Scientist: What is the starting design, and how does it sit? The target is the copper homeostasis protein cutC homolog: MADGLLEVIALDAVDAEAAQAGGADRLELVTNMAADGLTPDVATVRSVLAATDLPVRVMLRDAAGFLPRDLTGLRRSAARLREEGATEFVLGFLTTRGEVDEAACRALLAELDGCRWTFHRALDGAADRRVAWTRAETLGCDTVLTAGGPSGVSRDWHELLGFLDAAEPDRERLLIGGGLRATHVAPLRERGVRRFHVGGAVRPDWHSPIEVDEVRRWVELVHR

The binder is a 63-residue minibinder: MVEWSDLTELERRMLLRAIARVRDEGGSESALQVLPRAIRYAVRSAEERLARAANGDDDDDRD

Modelled complex:
Amino acid sequence: MADGLLEVIALDAVDAEAAQAGGADRLELVTNMAADGLTPDVATVRSVLAATDLPVRVMLRDAAGFLPRDLTGLRRSAARLREEGATEFVLGFLTTRGEVDEAACRALLAELDGCRWTFHRALDGAADRRVAWTRAETLGCDTVLTAGGPSGVSRDWHELLGFLDAAEPDRERLLIGGGLRATHVAPLRERGVRRFHVGGAVRPDWHSPIEVDEVRRWVELVHR
Amino acid sequence: MVEWSDLTELERRMLLRAIARVRDEGGSESALQVLPRAIRYAVRSAEERLARAANGDDDDDRD
């Protein structure tokens, strides 16, 4: 990943193989996109890990929104997934007031010692994005995923650019995604963004598998 | 219409992996969900290649 990183959302080993064949750099593995991505079952994670050489980040999320439904159950899932060889994860929780739920995050992170992880788009639901970013960094994520706001890159474009220009977030942690379109990439690269996250952009719809040629197109855009 | 010989190595691997999940997991719900996706990928991709070949198109047309 010399000059960029393309992370692709995968639902199964079919997606994992297609994304790898297209040249993606990393996968985010989820199930149930109607809920914006939940924890996949163990068998699916095992299958994906066997199907690809790419880094795979597994979602730890059990309900729509950013509150955990069963945090004890999520902790057991994390431990089980580590036993199967998962080493990278995705998580993020907010309180009902839109603050990073540090207690919930730390409880889950206790199962993830030594693992790399992404704080996901819960950031975009936070009451104060800059405070939430700082809390996510303190929790130890290596990556923070944002669209610039809750409505996605296109609708929150000016807010995203304002955040990049004014807050100057750490580009080494910054991952841009959430309705990302190809036309967004050049302006974001001009602002130093190098890491991009796509899901719907590489498939006709969420019922369809990833299309290798779309992944190749995105790799070319991102790895300029 | 699409035959095994029309598939690429990647497409065959996707299908064989999905079939193995059904065999090895006793037809678990997640295994049964991946198989149609593997089939859809392989058939659509092969049909697109066959249609391009029939139209005289392709990645080479030309040189």

Colleague: Every structure and binding outcome here is computed rather than measured. On binder helix 1, Leu10, Arg13, Met14 and Arg17 gather around target Glu17, while Arg21 rests against target Ala43. On helix 2, Ser30, Val34 and Arg37 meet the target's aspartates, and Arg40, Tyr41 and Arg44 lie along its Pro209 to Val212 stretch.

Scientist: The first step combines M14N, V34K and A38F. What is the net effect against the reference, our best design so far?

Colleague: A large predicted loss, with no reliable placement of the binder. Met14 had packed against target Val14, Glu17 and Ala18, Val34 against Asp12, and Ala38 had grazed Val14. Lost hydrophobic contact or crowding could be responsible, but the substitutions can't be separated.

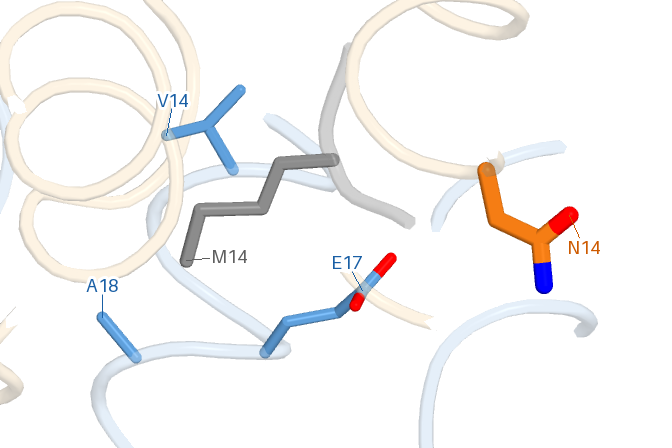
M14N laid onto the earlier pose, with the old side chain gray, the new one orange, and target Val14, Glu17 and Ala18 blue. Dashes in these pictures mark polar contacts in a single prediction; some don't hold up in repeat predictions, and the text doesn't count them.

Scientist: Is E25D a gain-of-affinity substitution?

Colleague: No, predicted affinity falls sharply, and the pose becomes uncertain. Glu25 on binder helix 1 only brushes target Ala43, and aspartate keeps its charge, so the contacts don't explain this.

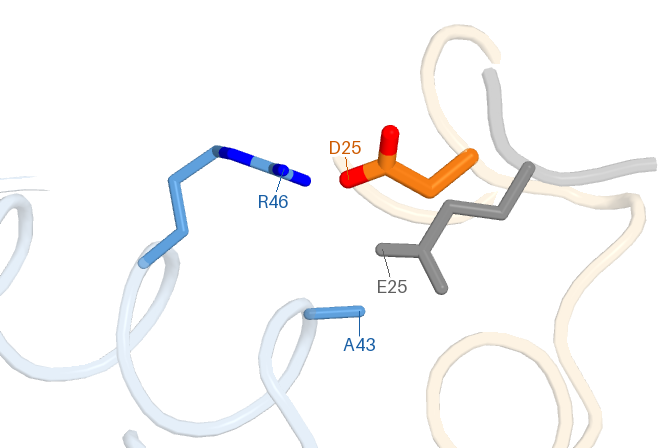
E25D beside target Ala43 and Arg46.

Scientist: How would you describe the impact of E48K?

Colleague: Positive, the predictions say. Glu48 on binder helix 2 has no lasting contact, whereas lysine forms a salt bridge with target Glu211. Reversing the charge probably suits this acidic spot. This becomes the reference.

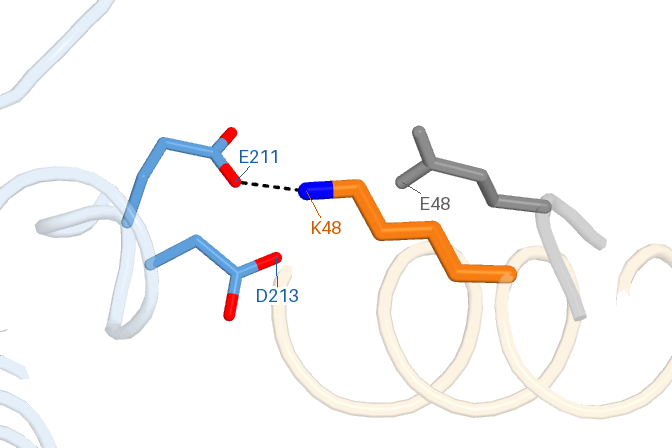
E48K with target Glu211 and Asp213.

Scientist: Are M14I, G27P and D60P together favourable?

Colleague: Neutral in the modelling, so none is kept. Binder Ile14 covers target Val14 and Glu17 as methionine does, and neither loop position engages the target before or after. Binder Arg21 gains a salt bridge to target Asp41 and contact with Thr44, without evident benefit.

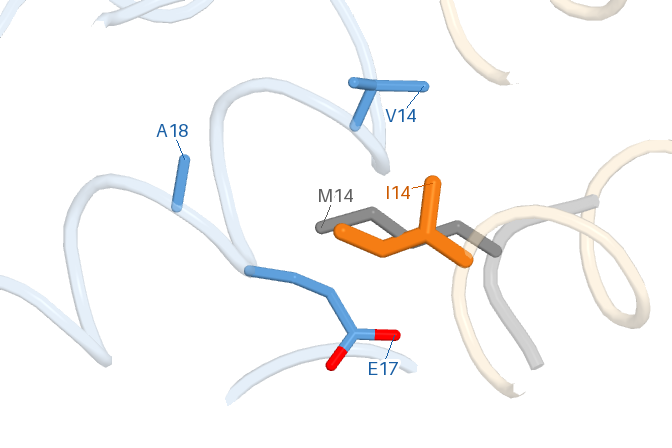
M14I among target Val14, Glu17 and Ala18.

Scientist: What is the net effect of K48Y?

Colleague: A large computed loss, leaving no trustworthy pose. Tyrosine cannot make the lysine's salt bridge to target Glu211. That is probably only part of the reason, since the starting design docks without that bridge.

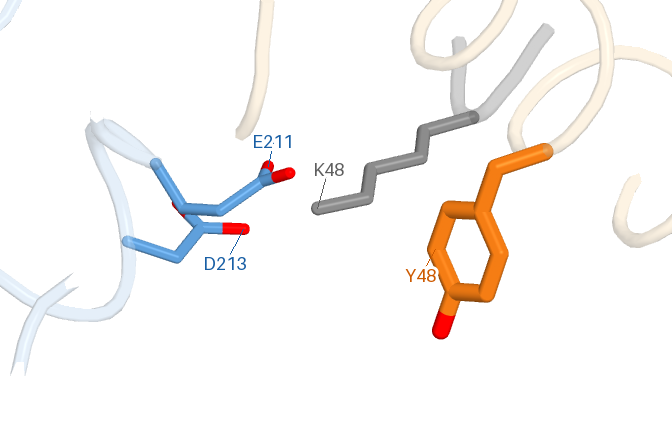
K48Y near target Glu211 and Asp213.

Scientist: Does R40I raise affinity?

Colleague: No, predicted affinity is about the same, and arginine stays. Binder Arg40 hydrogen-bonds to target Ser208 and leans on both it and Pro209. Isoleucine retains only the Pro209 contact, suggesting that the hydrogen bond is dispensable.

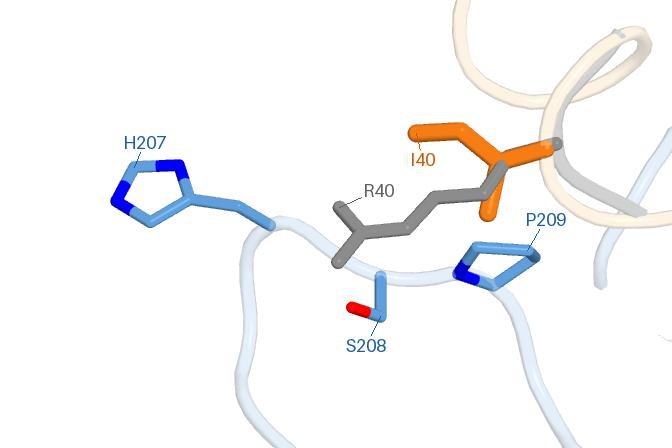
R40I with target His207, Ser208 and Pro209.

Scientist: What impact do R21T, R37H and R62W have?

Colleague: Strongly negative, by prediction, with no settled binding mode. In the reference, binder Arg37 forms salt bridges with target Asp12 and Asp15 and hydrogen-bonds to the backbone of His207 and Ser208. Binder Arg21 touches target Ala43 and hydrogen-bonds to Thr44, while binder Arg62 sits near the like-charged target Arg216. A shorter, mostly neutral histidine at 37 is a plausible cause, though this step doesn't isolate it.

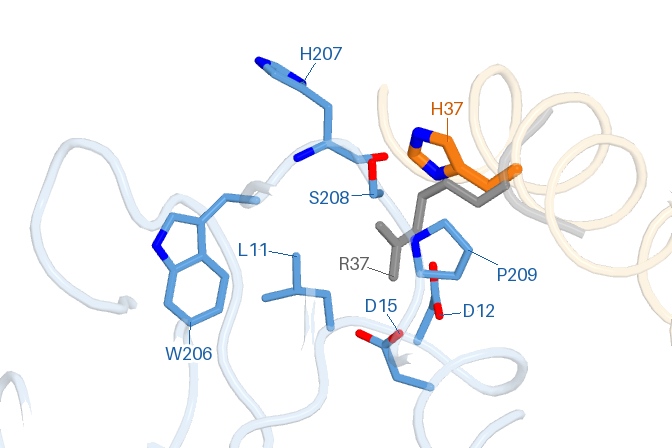
R37H laid onto the earlier pose, with target Asp12, Asp15, His207 and Ser208.

Scientist: Is the combination of E3R, M14I and V34Q favourable?

Colleague: Yes, it is predicted to be, and all three enter the reference. Binder Gln34 keeps valine's contact with target Asp12 and also reaches Val14, while binder Arg37 now touches target Leu11. Binder Ile14 preserves methionine's contacts, and loop position 3 stays unengaged. Glutamine's longer, polar side chain may suit this partly acidic, partly hydrophobic patch, but the credit belongs to the set.

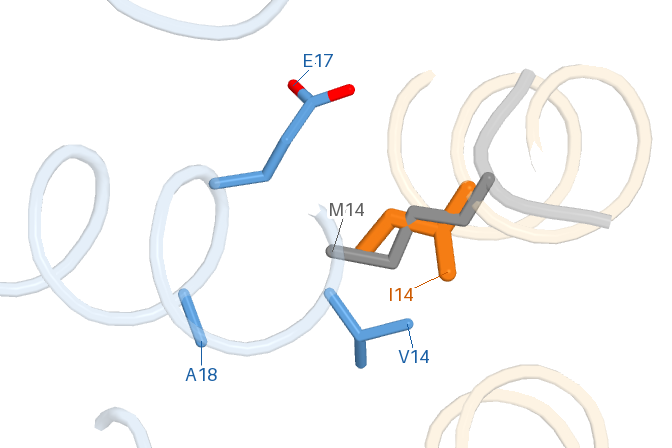
M14I facing target Val14, Glu17 and Ala18.

Scientist: What does S30P do to binding overall?

Colleague: It brings a modelled loss. Ser30 on binder helix 2 hydrogen-bonds to target Asp41 and Thr44, whereas proline merely rests on Asp41. Losing the hydroxyl may outweigh the salt bridge that binder Arg21 gains with that aspartate.

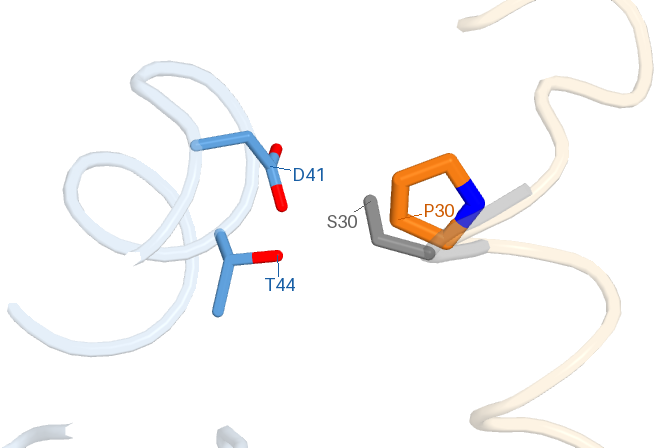
S30P beside target Asp41 and Thr44.

Scientist: Does D60P alone improve affinity?

Colleague: No, expected affinity is essentially unchanged, and the reference stands. Neither residue at this binder loop position holds on to the target.

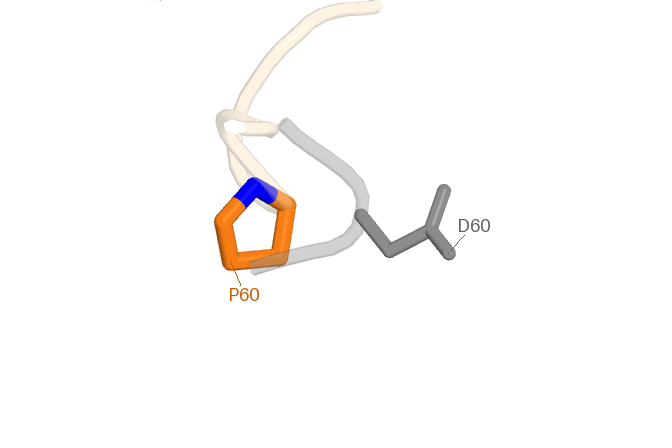
D60P with the old binder laid onto the new pose and no target residue close enough to draw.

Scientist: How would you describe the impact of R37K?

Colleague: Very negative in the predictions, which no longer place the binder with confidence. Lysine keeps the charge but lacks arginine's flat, branched guanidinium group. That group probably lets the binder engage target Asp12, Asp15 and the His207 and Ser208 backbone at once, despite target Arg203 nearby.

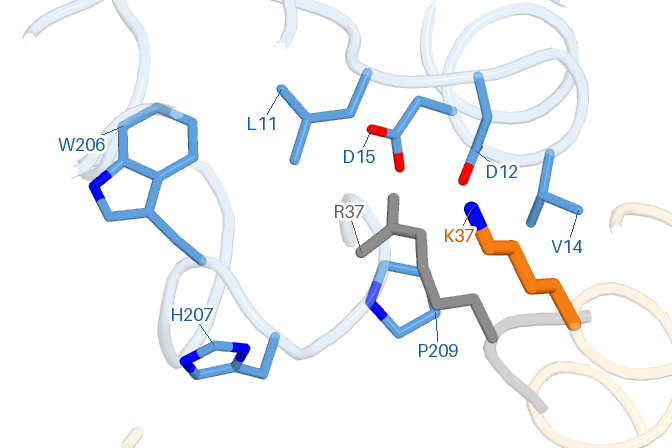
R37K amid target Leu11, Asp12, Asp15 and His207.

Scientist: Is it favourable to combine S30P, R40I and D60P?

Colleague: No, it is computed to be unfavourable. Binder position 30 loses its hydrogen bonds to target Asp41 and Thr44, position 40 lets go of Ser208, and position 60 remains free. Binder Arg21 picks up target Ser47. The single substitutions point to S30P as the likely cost.

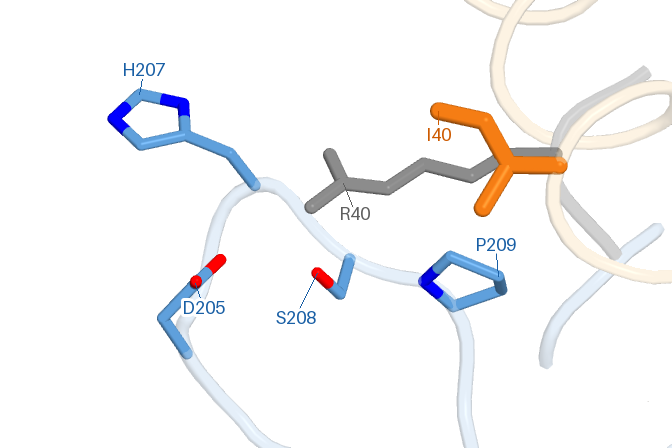
R40I near target Asp205, His207, Ser208 and Pro209.

Scientist: What is the net effect of R13H?

Colleague: A large predicted loss, without a dependable pose. Binder Arg13 lies against target Glu17 and forms a salt bridge with it. Histidine probably lacks both the reach and the charge to do so.

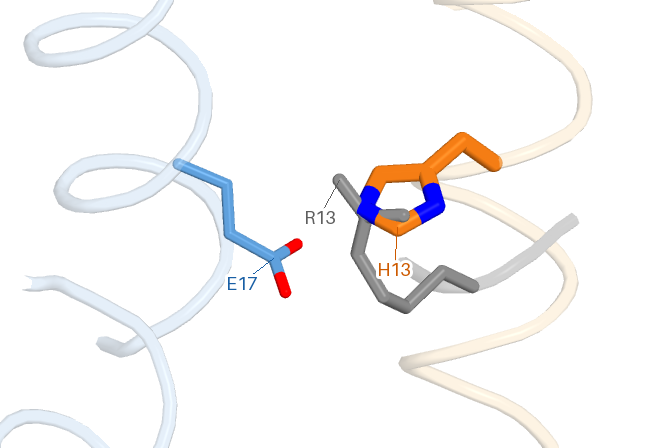
R13H with target Glu17.

Scientist: Do E25D, S30P and P36E together increase affinity?

Colleague: No, modelled affinity holds about level, and none is kept. Binder Asp25 still skims target Ala43, Pro30 trades hydrogen bonds for simple contact with Asp41, and position 36 stays off the interface. Binder Arg21 gains a salt bridge to target Asp41 and packing on Thr44, and Arg37 reaches Pro209. Meanwhile binder Leu10, Gln34 and Arg40 lose packing on target Glu17, Val14 and Ser208, respectively. E25D and S30P each hurt alone, so their effects seem to depend on context, in ways these contacts don't fully explain.

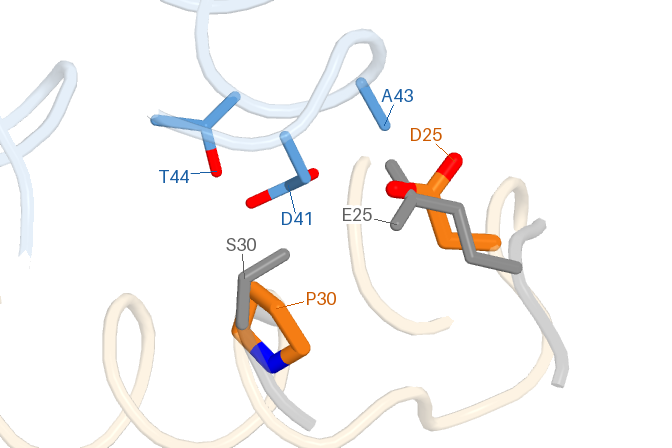
S30P and E25D with target Asp41, Ala43 and Thr44.

Scientist: Is Q34R a favourable change?

Colleague: No, it is predicted to be highly unfavourable, and no clear docking emerges. Binder Gln34 fits against target Asp12 and Val14. Arginine might seem suited to the aspartate, but it may crowd the site or repel binder Arg37. The earlier loss involving V34K fits that reading without proving it.

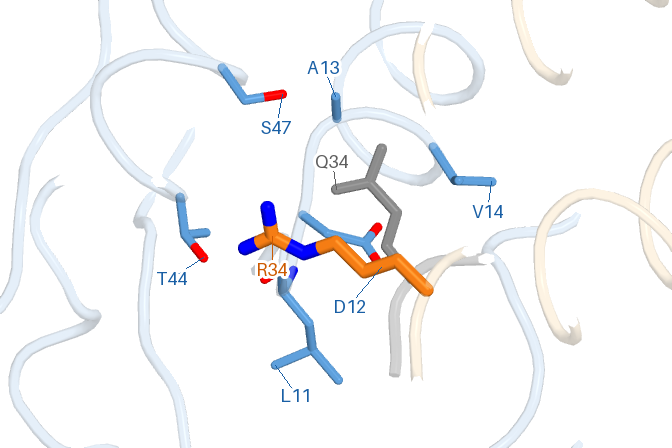
Q34R laid onto the earlier pose, with target Asp12, Val14, Thr44 and Ser47.

Scientist: Which design is best overall?

Colleague: The one carrying E3R, M14I, V34Q and E48K. It has a confidently modelled interface and is predicted to bind far better than the start: MVRWSDLTELERRILLRAIARVRDEGGSESALQQLPRAIRYAVRSAEKRLARAANGDDDDDRD

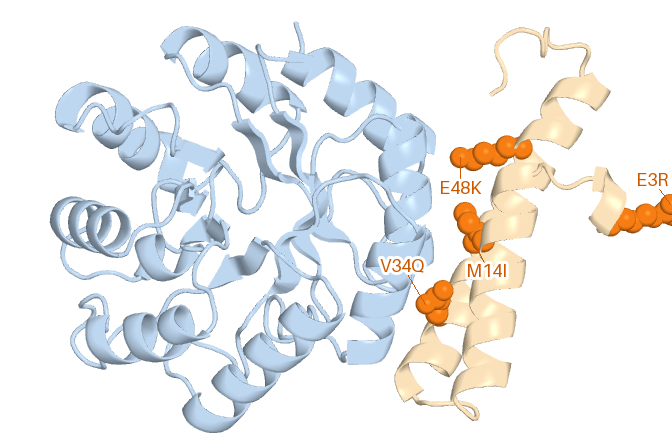
The final complex, with the target pale blue, the binder pale orange and side chains that differ from the start as orange spheres.

Scientist: So what does this target want from a binder?

Colleague: The predictions favour positive side chains matched to its acidic residues: binder Arg13 and Arg17 at target Glu17, Arg37 at Asp12 and Asp15, and Arg44 and Lys48 at Glu211. Around target Val14, they favour hydrophobic packing from binder Tyr41 and isoleucine or methionine at 14, with an uncharged residue such as glutamine at 34. Serine is the safer choice at 30, while 40 tolerates isoleucine. They argue against lysine at 37, histidine at 13, tyrosine at 48, arginine at 34 and, on its own, aspartate at 25. Positive charge appears to help only where the side chain's shape also fits.